The binder covers a mixed surface on a toxin from Collinsella: a hydrophobic patch where a helix runs into a strand near the N-terminus, with tryptophans and charged side chains around it. The structures and binding outcomes described here all come from prediction, and none has been measured.

Target sequence: MDVEIHPNAKKHLTEKQVLGAWFAVTECIRRESEDEPPRWLAIGWLPDGQSVELVAVELIRGWLIIHALSPVQKKFWQEIERARQRGR

The starting design, a 94-residue minibinder: GLIVRVTTPEGERELFLLQMLFKRDDDGRLRAFPISPGDYQLIEEAQSPAAVAAARRSWRRLSPEEREQIVRLVRELLRRHFGPDARIEILNDQ

The two are predicted to dock like this:
């Protein structure tokens, strides 16, 4: 699985932190939109227990992470809950 | 995520598998992303008590049908990677 990290996703977290959070994802849902390629909203975790919000673009053979921020913001949680309620 | 113990002749490993390794496609079927040997090492290195607790909470929110589908996919995936003799124990309800 190829995982690439866009510079915007490294503004506040190191590449190692973003990659680690990605492999510790516990919530992952497709954003409700017609954007191509599809975007995915995820919640990952740092080793110290802090949450990380992630946005990834689905690629043919992997992922491009375009956003990462710790801790998870309230509006990001709300977007995930709305997406889950609209049928996943 | 799913939390599993895998036992092989070479030892035991405790893993949790992330929902991003399993995605729902447009027709609602659950599919696994291709997993390389390096991905399992990253999954093992990324684990923490907070991530495990969150994985248990996420698991409890799934429907019984979704849980059954994930367990079947995980067993197939792990046996393909660790071999047909791998013993796989699901730990989410412990």
């Amino acid at each position: 699985m190829d995982v690439e990290i866009h510079p915007n996703a490294k503004k506040h977290l190191t590449e190692k932190q973003v990659l680690g959070a990605w492999f510790a994802v516990t919530e992952c849902i497709r954003r409700e939109s017609e954007d191509e390629p599809p975007r995915w909203l995820a919640i990952g975790w740092l080793p110290d227990g802090q949450s990380v919000e992630l946005v990834a673009v689905e690629l043919i053979r992997g992922w491009l992470i375009i956003h990462a921020l710790s801790p998870v913001q309230k509006k990001f949680w709300q977007e995930i809950e709305r997406a889950r309620q609209r049928g996943r | 995520g799913l939390i599993v113990r895998v036992t092989t002749p070479e030892g035991e490993r405790e893993l949790f598998l992330l929902q991003m390794l399993f995605k729902r496609d447009d027709d609602g079927r659950l599919r696994a992303f291709p997993i390389s040997p390096g991905d399992y090492q990253l999954i093992e290195e990324a684990q923490s008590p907070a991530a495990v607790a969150a994985a248990r909470r996420s698991w409890r929110r799934l429907s019984p049908e979704e849980r059954e589908q994930i367990v079947r996919l995980v067993r197939e995936l792990l046996r393909r990677h660790f071999g047909p003799d791998a013993r796989i124990e699901i730990l989410n309800d412990q």

Each step is compared with the reference, the best design so far, and its substitutions carry forward only if it improves on that design. Substitutions are always in the binder.

The first step combines p.Leu18Glu and p.Asp26Ile, and its predicted affinity comes out far behind that of the start. Binder Leu18 lies in a loop against target Phe23, Ala24 and Val25, while binder Asp26 forms a salt bridge with target Arg30. The variant cannot be placed reliably. A carboxylate on a hydrophobic patch is a plausible cost, although the salt bridge is removed at the same time.

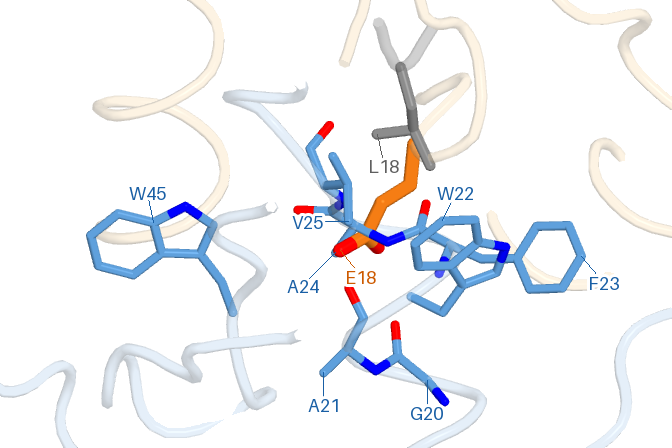
The p.Leu18Glu substitution, overlaid on the earlier pose near target Phe23, Ala24 and Val25, with the old side chain gray, the new one orange and target residues blue. These views use one predicted model apiece and draw its polar contacts as dashes; only those that persist from model to model count as bonds in the text.

Following p.Phe16Met, p.Leu42Trp and p.Ser58His, the target is expected to be bound far less well. In the reference, binder Phe16 meets target Ala24, binder Leu42 meets target Phe23, and binder Ser58 hydrogen-bonds to target Glu27 and the Thr26 backbone. No dependable arrangement emerges for the variant. Larger side chains at 42 and 58 may crowd the interface, but the three effects cannot be separated.

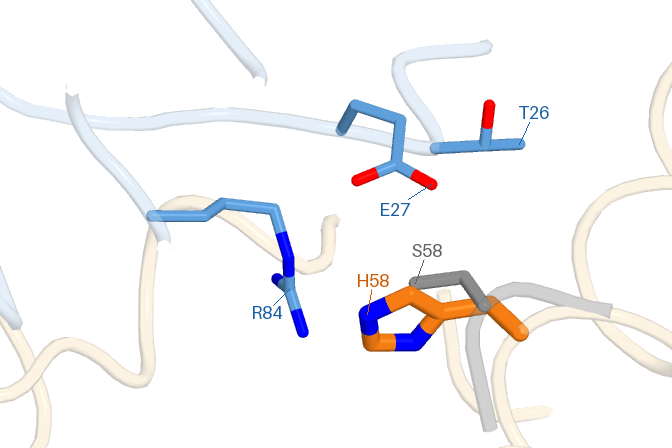
The p.Ser58His site beside target Thr26, Glu27 and Arg84.

For p.Asp39Thr with p.Ala55Met, the model gives severely impaired binding. Asp39, in the binder's first helix, rests against target Met1 and Phe23, and Ala55, in its second, just grazes target Thr26. The variant's position is uncertain. Threonine is a poor helix former and methionine needs more room than alanine, so either could be responsible.

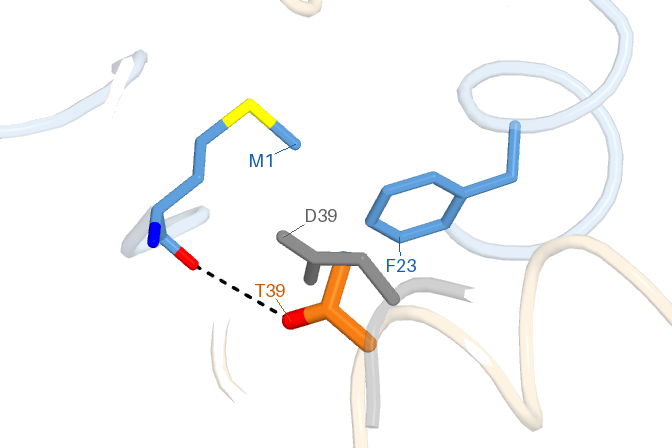
The p.Asp39Thr site with target Met1 and Phe23.

With p.Met20Arg, p.Phe33Pro and p.Ser58Gly, predicted binding goes down sharply. Binder Met20 sits among target Met1, Trp22, Phe23, Val25 and Cys28, and binder Phe33 covers target Met1, Glu58, Gly62 and Trp63. This step puts a charge into a hydrophobic site, removes an aromatic ring and deletes a hydrogen-bonding hydroxyl. Any of these might explain why no convincing complex is modelled.

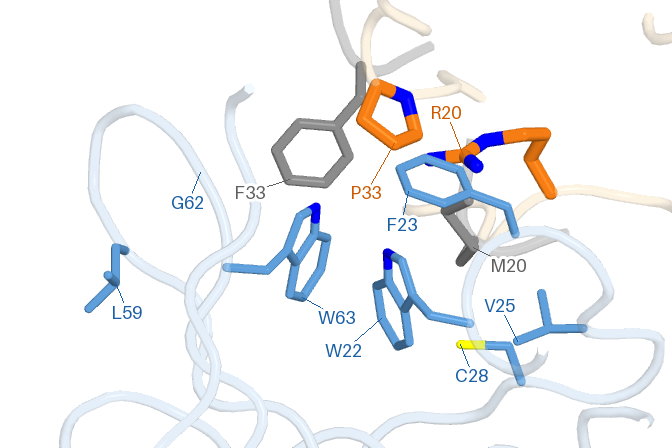
The p.Met20Arg and p.Phe33Pro sites among target Trp22, Phe23, Val25 and Trp63.

The computed affinity of the p.Lys23Leu, p.Asp26Glu and p.Ile35Leu variant comes out far ahead, making it the reference. On a binder strand, Lys23 contacts target Trp40 and pairs with target Glu58; leucine gives up that salt bridge and lies against target Trp40 and Trp63. Binder Glu26 keeps the bridge to target Arg30 and also leans on it, while binder Leu35 only brushes target Met1. Elsewhere, binder Gln19 gains a backbone hydrogen bond with target Val25, and binder Ser58 loses its bond to target Thr26. A nonpolar side chain should suit the tryptophans, though the gain belongs to the whole set.

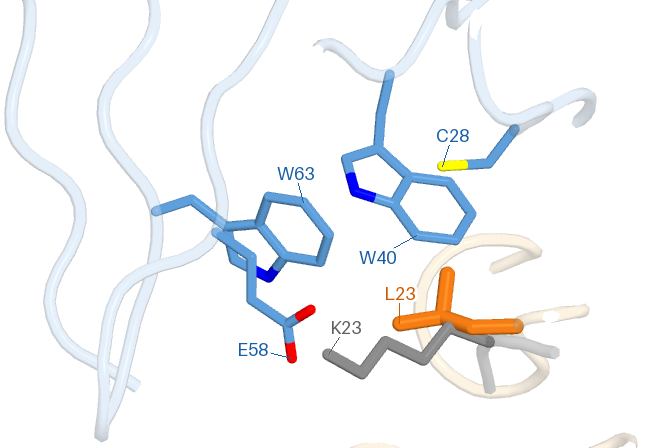
The p.Lys23Leu site with target Cys28, Trp40, Glu58 and Trp63.

After p.Asp25Trp and p.Ala51Leu, the target is predicted to be bound much more weakly. Binder position 25 hardly reaches target Trp40 with either side chain. Leu51, in the binder's second helix, retains alanine's contact with target Trp45 and adds target Ala24. Binder Leu21 gains contacts too, but binder Phe16 and Leu18 both lose target Ala24, and Leu18 also leaves target Phe23. The added bulk may displace these neighbours.

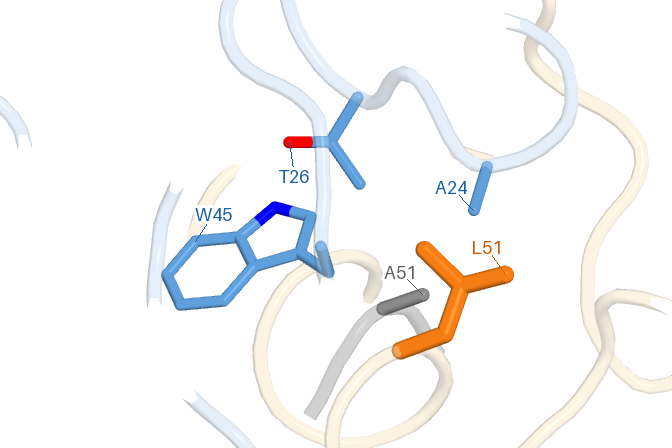
The p.Ala51Leu site near target Ala24, Thr26 and Trp45.

Modelling p.Ser48Ala alone yields greatly impaired binding. This binder loop serine only skims target Trp45, Leu46 and Pro47, yet the variant has no reliable placement. The contacts do not explain the loss; perhaps the hydroxyl helps shape the turn into the second helix.

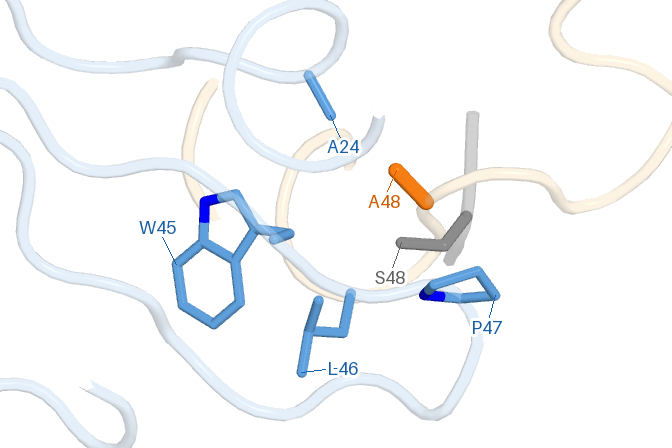
The p.Ser48Ala variant overlaid on the earlier pose, near target Trp45, Leu46 and Pro47.

On making p.Arg61Val, expected binding falls steeply. Arg61, in the binder's second helix, forms a salt bridge with target Glu27 and lies along target Arg84 despite their like charges. Valine has neither the reach nor the charge and is less suited to a helix, which may be why the complex becomes poorly defined.

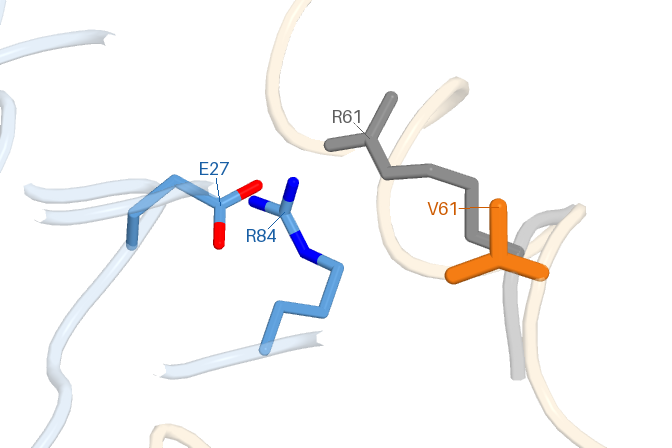
The p.Arg61Val variant overlaid on the earlier pose, with target Glu27 and Arg84.

Set against the reference, p.Leu18Pro comes out ahead in predicted affinity and is carried forward. Proline keeps leucine's contact with target Phe23 but loses target Ala24. Around it, binder Phe16 gains target Val25, binder Met20 trades target Cys28 for Phe23, and binder Leu23 picks up that cysteine. Proline restricts the backbone, so it may hold this loop in a shape that fits the patch.

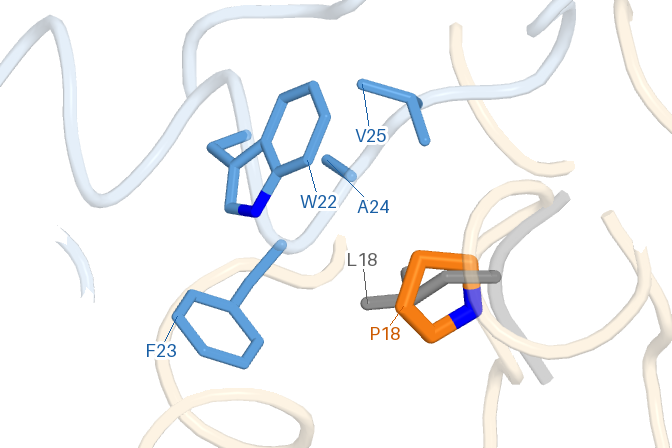
The p.Leu18Pro site beside target Trp22, Phe23, Ala24 and Val25.

Following p.Met20Trp, p.Glu26Gln and p.Arg31His, the target is expected to be bound about as well as by the reference, which stays. Binder Trp20 keeps methionine's hydrophobic partners and adds a hydrogen bond to the backbone of target Trp22. Binder Gln26 holds target Arg30 by a hydrogen bond in place of a salt bridge, and binder His31 loses arginine's bridge to target Glu58. Either each change is tolerated, or gains and losses cancel.

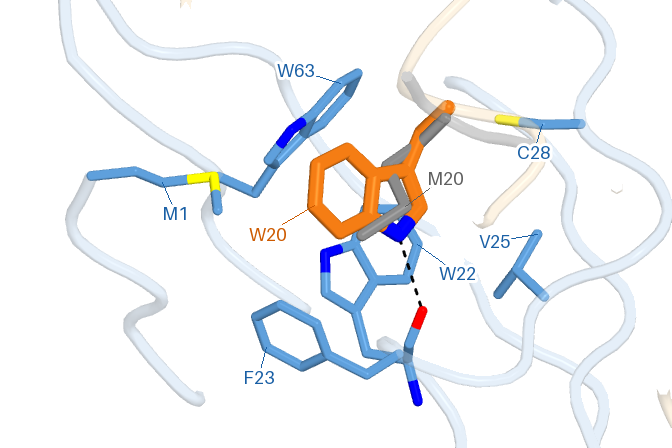
The p.Met20Trp site among target Met1, Trp22, Phe23, Val25 and Trp63.

The model's result for p.Gln19Tyr is impaired binding. Tyrosine preserves the binder loop's backbone hydrogen bond to target Val25 and its contacts with target Thr26 and Glu27, but loses glutamine's contact with target Cys28. Binder Phe16 and Leu23 also lose their contacts with target Val25 and Cys28 respectively, although other contacts form. The rigid ring may fit this stretch less well than a flexible amide side chain.

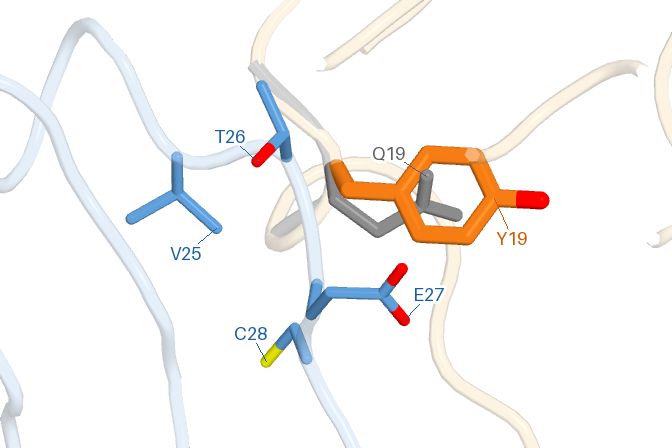
The p.Gln19Tyr site along target Val25, Thr26, Glu27 and Cys28.

With p.Ala50Tyr, predicted binding stays put, and alanine is retained. Both side chains reach from the binder's second helix to target Trp45 and Gly49, and tyrosine adds target Asp48. There seems to be room for a ring here, with little to gain from it.

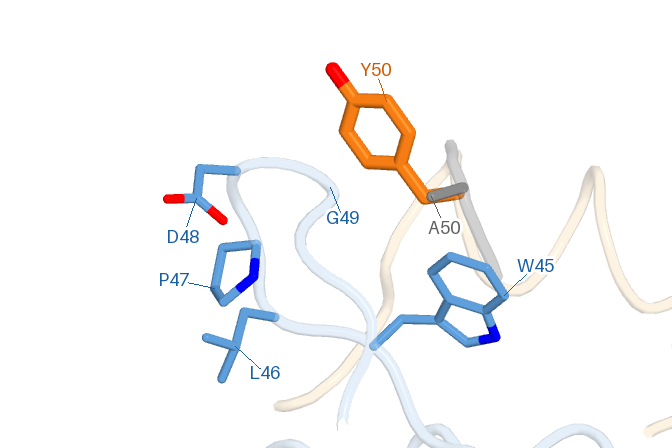
The p.Ala50Tyr site near target Trp45, Asp48 and Gly49.

The modelled affinity of the p.Ser36His and p.Ile43Phe variant comes out ahead, and it becomes the reference. Binder His36 makes only glancing contact with target Met1, as serine does, and now with target Arg61. In the binder's first helix, Phe43 takes over isoleucine's contact with target Phe23. Binder Met20 regains target Cys28, while binder Phe16 loses target Val25 and Thr26. Pairing aromatic rings is an attractive explanation, but neither substitution is tested alone.

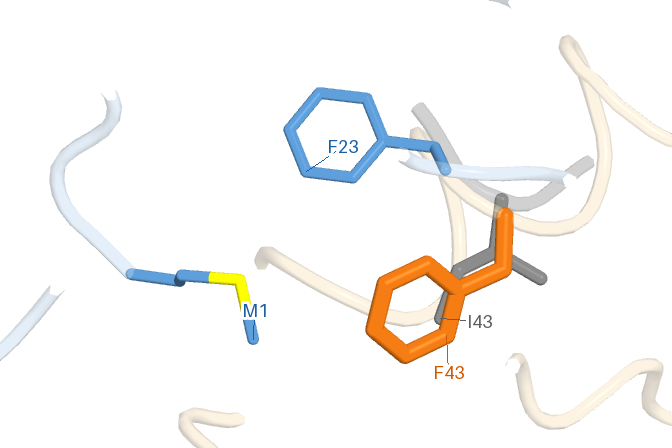
The p.Ile43Phe site with target Met1 and Phe23.

After p.Met20Ile and p.Ser48Ile, the target is predicted to be held far more weakly. Binder Ile20 still meets target Trp22, Val25, Cys28 and Trp63, but no longer Met1 or Phe23. Binder Ile48 lies more fully against target Leu46 and Pro47 than serine does. The shorter reach at 20 could matter, as could losing the serine, whose replacement by alanine is already unfavorable.

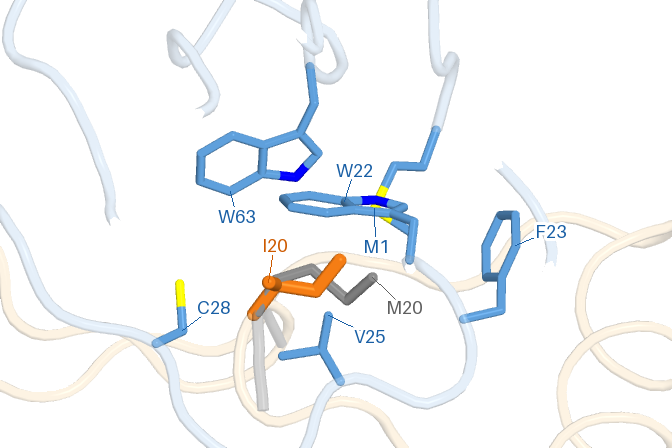
The p.Met20Ile site among target Met1, Trp22, Phe23, Val25, Cys28 and Trp63.

For p.Arg24Val with p.Glu26Asp, the model returns essentially unaltered binding, so neither is kept. Binder Val24 loses arginine's contact with target Arg88 and only grazes target Arg30 and Trp40. Binder Asp26 maintains the salt bridge to target Arg30. This suggests that the earlier large gain owes little to lengthening the acid at 26.

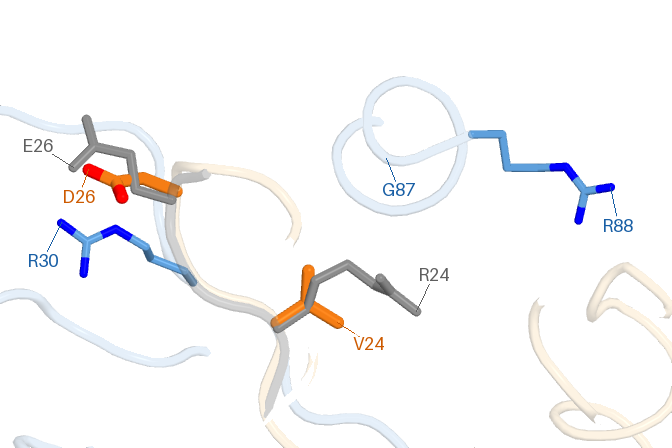
The p.Arg24Val and p.Glu26Asp sites with target Arg30, Gly87 and Arg88.

With p.Arg61Trp, computed binding drops a long way. In this reference, binder Arg61 pairs with target Glu81 and still lies along target Arg84, whereas the variant has no well-defined position. Since a large nonpolar side chain fares poorly, as valine does, arginine's charge or flexibility probably matters more than its size.

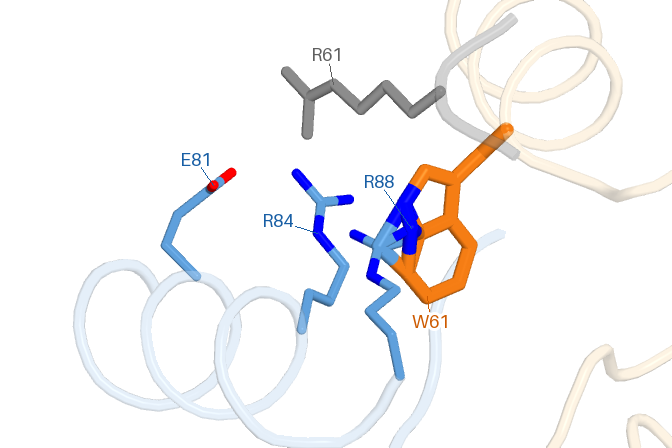
The p.Arg61Trp site near target Glu81, Arg84 and Arg88.

The predicted affinity of the p.Glu26Ile and p.Arg57Glu variant comes out about even, leaving the reference in place. Binder Ile26 still touches target Arg30 without a salt bridge, and binder Glu57 loses arginine's marginal contact with target Trp45. The bridge therefore looks dispensable, which points to p.Leu18Glu as the likelier cause of the loss in the first step.

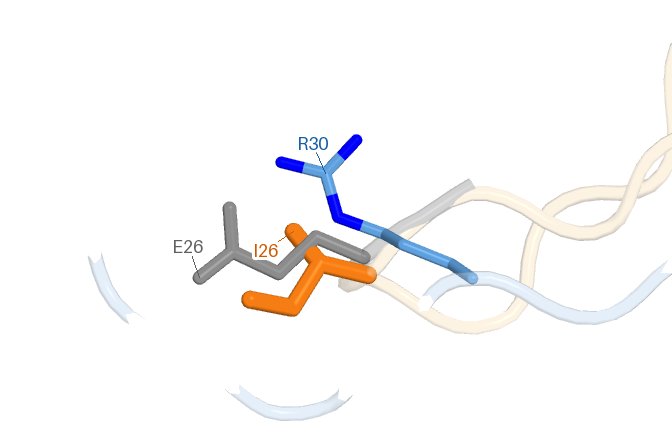
The p.Glu26Ile site beside target Arg30.

The best design overall carries p.Leu18Pro, p.Lys23Leu, p.Asp26Glu, p.Ile35Leu, p.Ser36His and p.Ile43Phe. It is predicted to bind far better than the start, through a confidently modelled interface.

Its sequence: GLIVRVTTPEGERELFLPQMLFLRDEDGRLRAFPLHPGDYQLFEEAQSPAAVAAARRSWRRLSPEEREQIVRLVRELLRRHFGPDARIEILNDQ

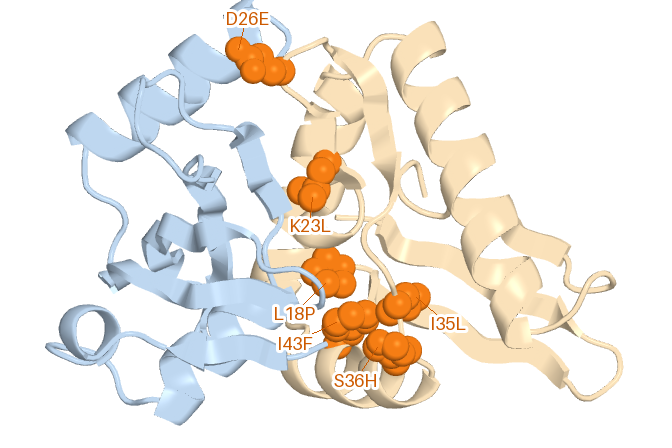
The whole final complex, with the target pale blue, the binder pale orange and side chains that differ from the start as orange spheres.

The predictions favor a binder that covers the toxin's hydrophobic patch with nonpolar side chains. Binder Pro18, Leu42 and Phe43 gather around target Phe23, binder Leu23 meets target Trp40 and Trp63, and binder Phe33 spans target Met1 and Trp63, although among these only the proline is tested alone. Binder position 20 appears to want a long or large hydrophobic residue, methionine or possibly tryptophan. Around this core, the favored binder residues are Gln19, whose backbone bonds to target Val25, Ser48 ahead of the second helix, and Arg61 within reach of target Glu27 or Glu81. Binder positions 26 and 50 are permissive.

The same predictions argue against tyrosine at binder position 19, replacing the serine at 48, and nonpolar residues at 61. Less firmly, because the evidence comes from combined substitutions, they disfavor charge at 18 or 20, a short branched side chain at 20, and extra bulk at 51.